The target is an esterase, with this sequence: MTPLPDPSLAAASPFVRHAGLEVLTATAEEVTGRIDAGTDHHTPWGVVHGGLYSTAVESACSIGASVAVNDQGMFAVGLSNHTDFVRAHRAGPLDVRAWPVHQGRTGQLWQCDVTRADGKLVAQGRVRLQNVPLAADG

The starting design is an 86-residue helical minibinder: HPSARRYTREEIRELLEEYRALAERLAQSDDPEIARRARYMLKVLSFFRRQFEKARDDEEFNYIARIFLASMRHSVEKIEEQMAAQ

Backbone model:
């Protein structure tokens, strides 16, 4: 039986796991991870949908940007996400690497690459984020 | 290629308490910047405690755990930098 969706969980947690992203390392200067890509992320033509990449890019960038400002009682929320889909991928693990381009008082700009195990680029994105106070119940 | 470390709920409970105790001690610092950063750590610890309670399964729990530890390490680094600048 399919479990009911929990919209309060999706709305309440800025760190809800998306896109099957597994975080391997995270610092204010770099986030590395892996995508757990499967057939449920395919277009009708049997390749991974670009929406998976955009979601993984935003998540990785948001994590690093938030870690960078957590010591100030803040986290980072995405304002825009521009992700290019460079190479089709059918299945298997993908490496994710995000790093900052700019980290200012009010906002940040992060870049993220999604690559195959052989190092070939699959997707590349850039995310603008706004630093916001960590609210008690937001 | 190392695999991401996995954490038990007991390990995370202990880490939350260790960081809470550290932050409570640092909040008593006579350096107002250190005390301020320690108070922010306490807010972040409360936030992560709630996120761990909401985790749906071990995968989400460990996802949150890695972010939590990254956040704590960053906060401690910033306090240590402030101490060294004195």
């Amino acid at each position: 039986m399919t479990p009911l969706p929990d919209p309060s969980l999706a709305a309440a947690s800025p760190f809800v796991r998306h896109a099957g992203l597994e975080v391997l390392t995270a610092t204010a200067e770099e986030v590395t991870g892996r995508i757990d890509a499967g057939t449920d992320h395919h277009t009708p033509w049997g390749v991974v949908h670009g929406g998976l990449y955009s979601t993984a890019v935003e998540s990785a960038c948001s994590i690093g940007a938030s870690v960078a400002v957590n010591d100030q009682g803040m986290f980072a929320v995405g304002l825009s996400n521009h992700t290019d889909f460079v190479r089709a991928h059918r299945a298997g693990p993908l490496d994710v690497r995000a790093w900052p381009v700019h980290q200012g008082r009010t906002g940040q700009l992060w870049q993220c690459d999604v690559t195959r195990a052989d190092g070939k680029l699959v997707a590349q994105g850039r995310v603008r984020l706004q630093n916001v106070p960590l609210a008690a119940d937001g | 290629h190392p695999s991401a470390r996995r954490y038990t709920r007991e390990e995370i409970r202990e880490l939350l308490e260790e960081y809470r105790a550290l932050a409570e001690r640092l909040a008593q610092s006579d350096d107002p910047e250190i005390a301020r950063r320690a108070r922010y750590m306490l807010k972040v610890l409360s936030f992560f405690r709630r996120q761990f309670e909401k985790a749906r399964d071990d995968e989400e729990f460990n996802y949150i755990a890695r972010i939590f530890l990254a956040s704590m390490r960053h906060s401690v680094e910033k306090i240590e930098e402030q101490m060294a600048a004195q």

The site combines a hydrophobic patch (target F15, V23, A26, I63 and V67) with a polar loop (target N70 to G73), both covered by the binder's second and third helices. Every structure and effect here is predicted; no binding was measured. Each mutant is built on the baseline, the best design so far, and its replacements carry forward only if it improves on that baseline.

## Mutant 1

Carrying F48→L/E60→D, the binder is predicted to bind worse than the baseline. F48 rests against target F15, whereas the smaller leucine finds no lasting partner. D60 gains a salt bridge to target R17, but binder R56 also approaches that positive charge. Lost packing and repulsion may both contribute.

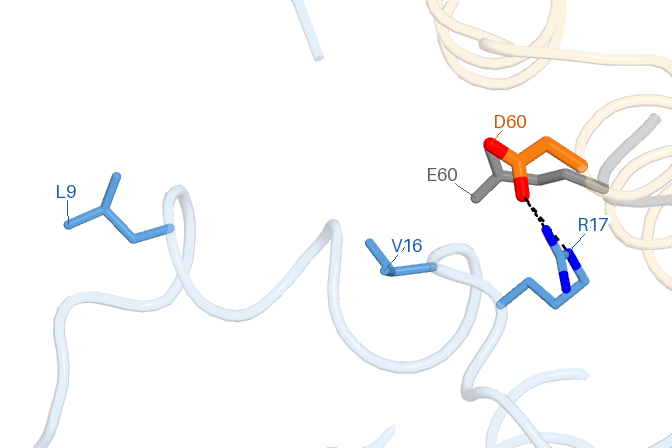
E60→D near target L9, V16 and R17, with the old side chain gray, the new one orange and target residues blue. These views use one predicted model apiece and draw its polar contacts as dashes; the text follows the consensus of the predictions, so the two can differ.

## Mutant 2

For F48→G/R50→K/R66→L, the predicted outcome is a loss of affinity. In a shifted pose, L66 extends the arginine's contact with target V23 to P14, V16, A26 and I63. However, binder positions 47 and 48 both leave target F15, and glycine may weaken helix 2. Position 50 has no stable contact either way.

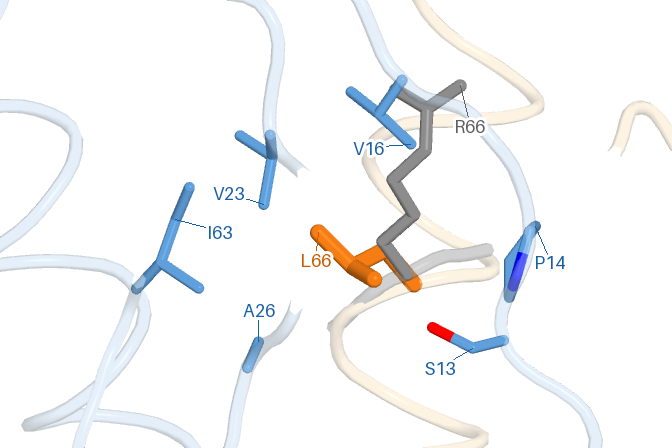
R66→L near target P14, V16, V23, A26 and I63, with the old binder overlaid on the new pose.

## Mutant 3

The R50→M/A70→M variant is predicted to lose much of its affinity, and cannot be placed reliably. A70 sits against target A26 and V67, where methionine may be too long, though its effect is not separated from that of M50.

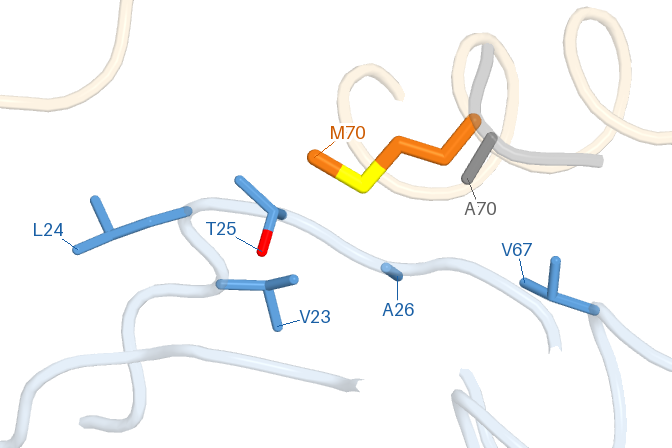
A70→M beside target V23, A26 and V67.

## Mutant 4

The modeled complex with R37→K/Y63→F/S71→F is tighter, and this mutant becomes the baseline. S71 hydrogen-bonds to target N70, whereas F71 lies across target S66, V67 and N70, plausibly burying more surface. K37 preserves the salt bridge to target D71. As the pose shifts, F63 keeps target V23 but trades R17, L21 and I63 for A11 and A12. No single replacement can be credited.

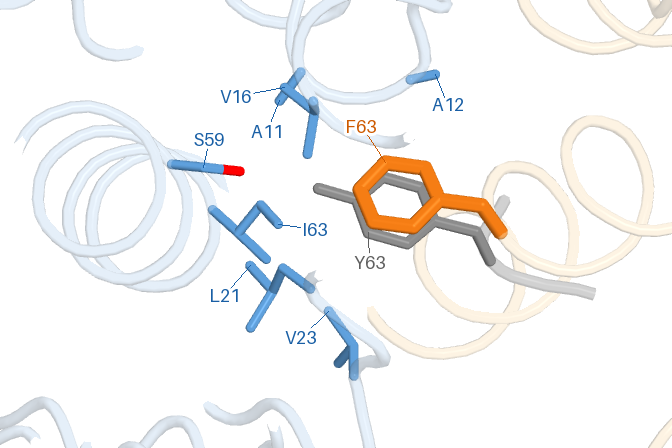
Y63→F among target A11, A12, L21, V23 and I63.

## Mutant 5

When L45→A/Q51→E is modeled, the complex is stabilized, and both replacements join the baseline. E51 forms a hydrogen bond to target S13 that Q51 lacks in the previous baseline; a carboxylate is a good acceptor. Position 45 has no persistent contact before or after. The pose moves again, bringing binder R66 onto target V23, so part of the gain may be indirect.

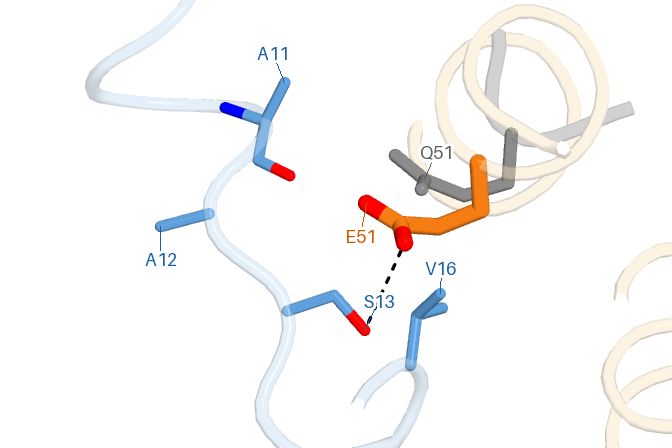
Q51→E beside target A11, A12, S13 and V16.

## Mutant 6

Carrying F71→V/S75→K, the binder is predicted to bind far worse, with no dependable pose. Baseline F71 spans target F15, S66, V67 and N70, probably beyond the reach of valine, which also suits helices less well. S75 only grazes target N70 and D71, and lysine could crowd them.

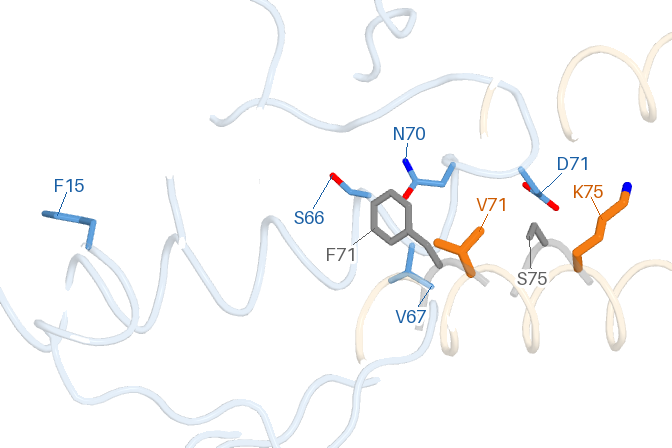
F71→V/S75→K near target F15, S66, V67, N70 and D71.

## Mutant 7

For Q28→A/K43→A/I64→V, the prediction is essentially no change in affinity, so the baseline stays. Position 28 is outside the interface, and position 43 only brushes target L134 as either residue. V64 gives up the isoleucine's contact with target V16, apparently at little cost.

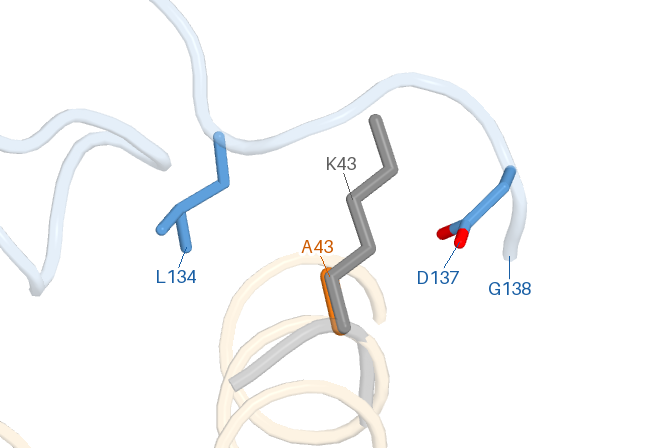
K43→A near target L134, D137 and G138.

## Mutant 8

The K43→L/F63→M variant loses predicted affinity. The F63 ring sits among target F15, H18, V23 and I63, while methionine retains only V23. L43 picks up target A135, but that peripheral contact seems unable to make up for the ring.

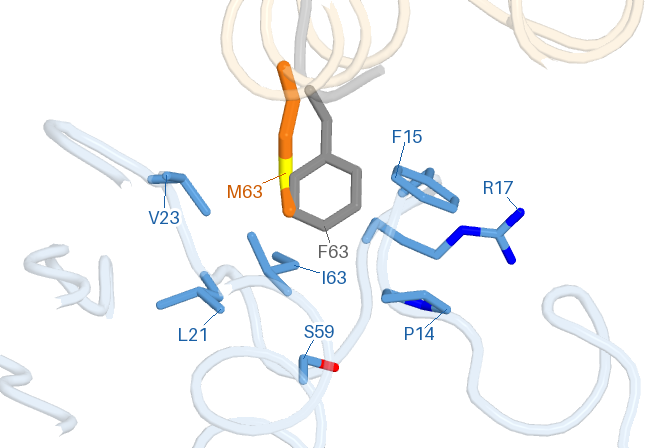
F63→M among target F15, L21, V23 and I63.

## Mutant 9

The complex with K43→A/S46→A/I64→V is predicted to be about as tight as the baseline, which is retained. A43 drops faint contacts with target L134 and D137, A46 just reaches target G138, and V64 again leaves target V16. These side chains appear to contribute little.

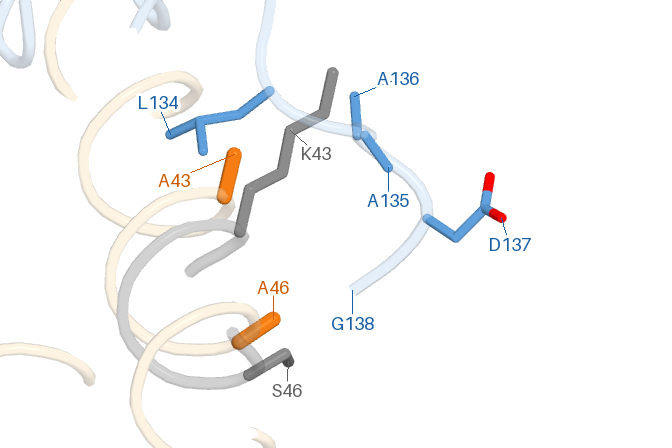
K43→A/S46→A alongside target L134 to G138.

## Mutant 10

When E60→K/A70→Q/K78→R is modeled, the complex is strongly destabilized and its arrangement becomes uncertain. Glutamine may not fit where A70 meets target A26, echoing the methionine result. But K60 also reverses a charge near target V16, and R78 replaces a lysine lying against target D71, so the cause remains open.

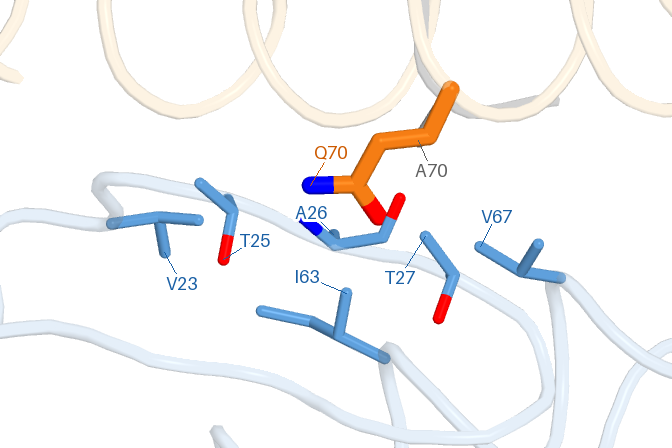
A70→Q overlaid on the baseline pose, near target V23, A26, I63 and V67.

## Mutant 11

Carrying Y19→H/Y40→H/K54→E, the binder is expected to bind worse than the baseline. H40 covers target D71, Q72 and G73 as tyrosine does, H19 loses only a glancing contact with target N70, and position 54 stays unengaged. These contacts do not clearly explain the loss.

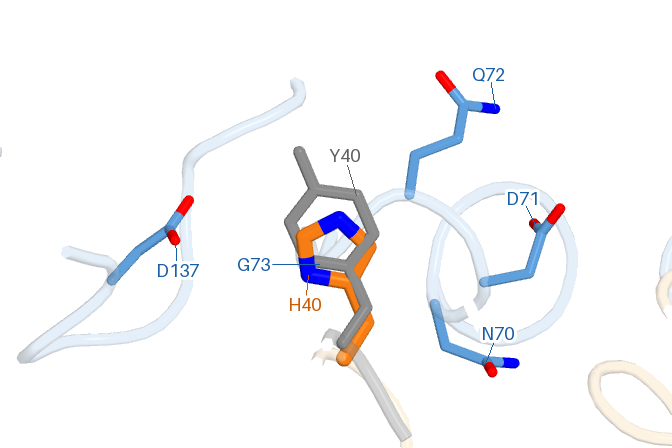
Y40→H against target D71, Q72 and G73.

## Mutant 12

For E51→H/K54→D/F71→V, the predicted outcome is a large loss of affinity, without a trustworthy pose. K54 has no regular partner, but the mutant removes both the carboxylate bonded to target S13 and the ring over target F15 and V67. Two severe losses with V71 cast suspicion on it without isolating it.

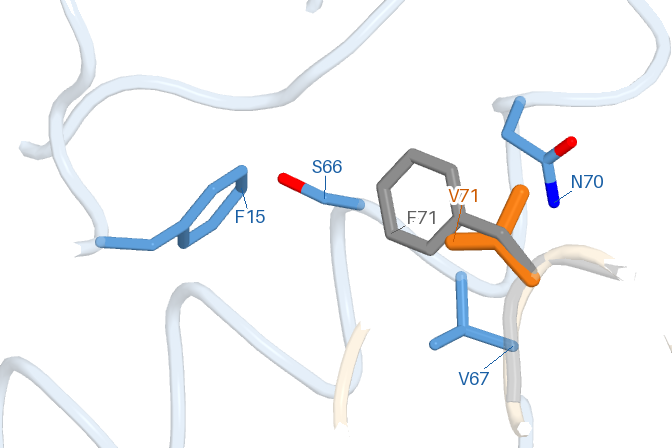
F71→V overlaid on the baseline pose, near target F15, S66, V67 and N70.

## Mutant 13

The P2→Y/R50→F variant is predicted to lose affinity. P2 skims target L24 and R34, Y2 gains a hydrogen bond to target D95, and position 50 remains free of the target. The cost may lie elsewhere: binder F63 loses target H18, and binder R66 loses target V23.

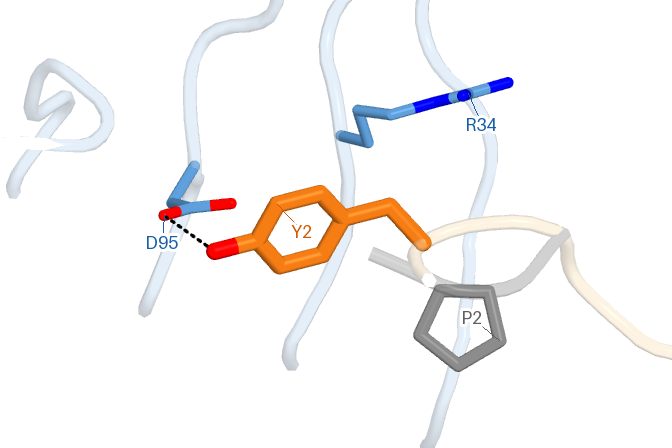
P2→Y near target R34 and D95.

## Mutant 14

The modeled complex with R50→S/H74→E is far weaker than the baseline. H74 nestles against target V67, A68 and D71, hydrogen-bonding to D71 and the V67 backbone. E74 keeps only the V67 packing. Glutamate normally cannot donate such bonds and probably repels target D71. S50, like R50, makes no lasting contact.

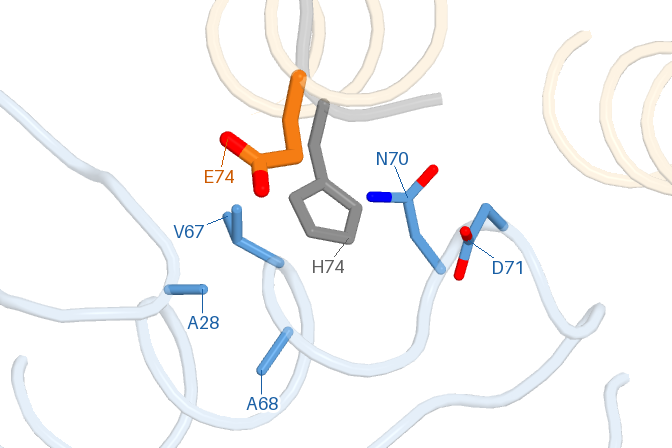
H74→E beside target V67, A68 and D71.

## Mutant 15

When A4→S/Y19→W/E60→K is modeled, the complex is greatly destabilized, leaving no credible pose. A4 touches target E22 and bonds to it through a backbone hydrogen bond, while Y19 and E60 scarcely reach target N70 and V16, respectively. The contacts leave so large a loss unexplained, although K60 also appears in mutant 10.

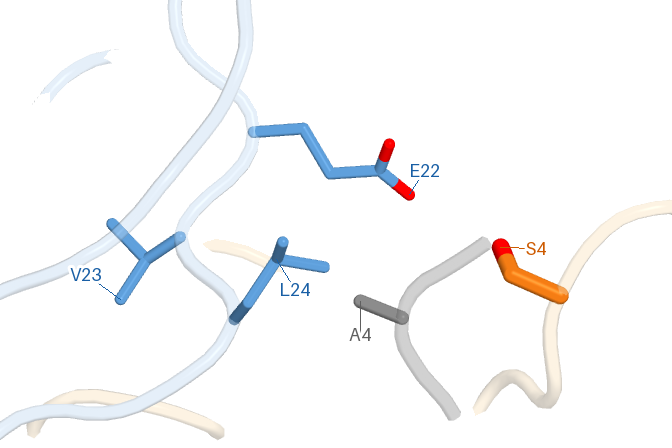
A4→S overlaid on the baseline pose, near target E22, V23 and L24.

## Mutant 16

Carrying S3→R/A38→G/F71→S, the binder is predicted to bind worse than the baseline. The restored S71 hydrogen-bonds to target N70 but lacks the ring's contacts with target F15, S66 and V67. The pose shifts, and binder F47 and I67 also leave target F15. Positions 3 and 38 hardly engage the target, though glycine may loosen helix 2.

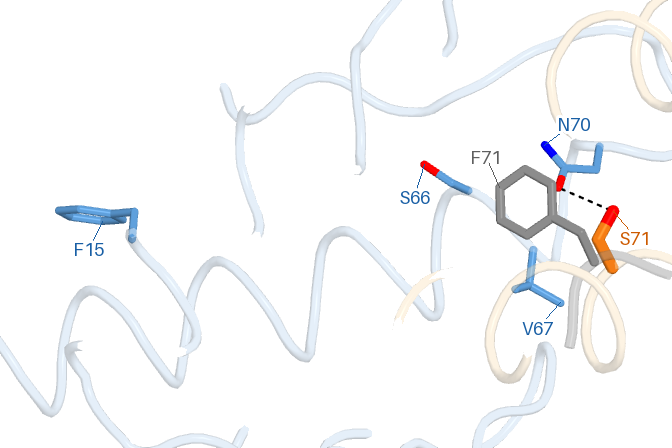
F71→S near target F15, S66, V67 and N70.

## Mutant 17

For K43→P/F47→H, the prediction is a loss of affinity. F47 leans on target F15, whereas the more polar histidine meets target P7 in an altered pose. P43 loses the lysine's faint contacts and probably distorts helix 2, so either replacement could be responsible.

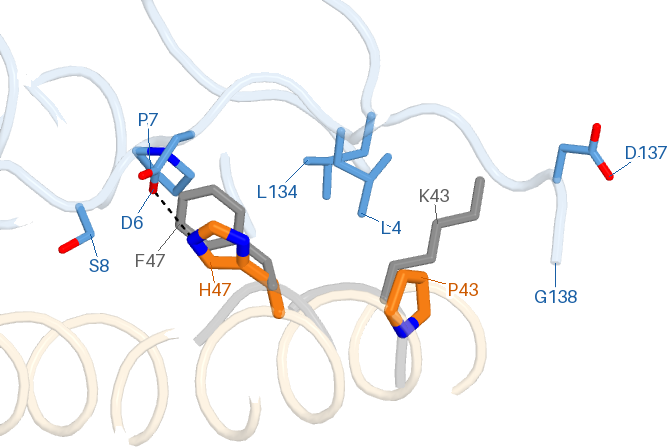
K43→P/F47→H near target P7, L134 and D137.

## What the target wants

The best design is mutant 5, which carries R37→K/L45→A/Q51→E/Y63→F/S71→F. It has a confidently modeled interface and is predicted to bind better than the start.

Its sequence: HPSARRYTREEIRELLEEYRALAERLAQSDDPEIARKARYMLKVASFFRREFEKARDDEEFNFIARIFLAFMRHSVEKIEEQMAAQ

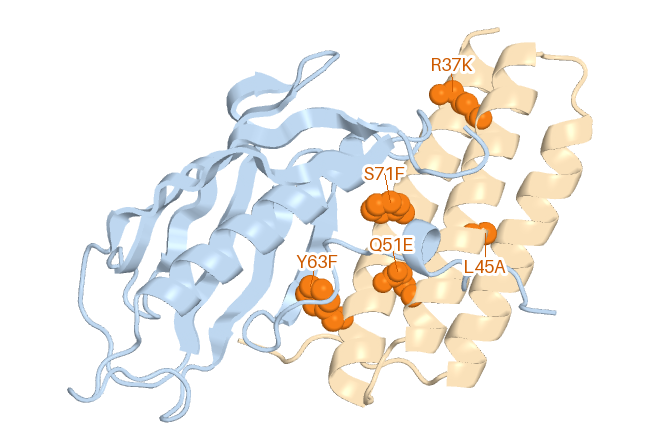
The final complex, with the target pale blue, the binder pale orange and side chains that differ from the start as orange spheres.

Every mutant combines replacements, so preferences at single positions are inferences. The predictions favor large hydrophobic side chains around target F15: binder F47, F63, I67 and F71, with a small A70 against target A26. Around target D71 they favor a hydrogen-bond donor at binder H74, positive charges at K37 and K78, and Y40 along the loop. Binder E51 supplies an acceptor for target S13, while binder positions 43, 46 and 64 tolerate modest trimming.

The predictions argue against bulk at binder position 70, an acid at 74, lysine at 60, loss of the phenylalanines at 47, 63 or 71, and glycine or proline in helix 2.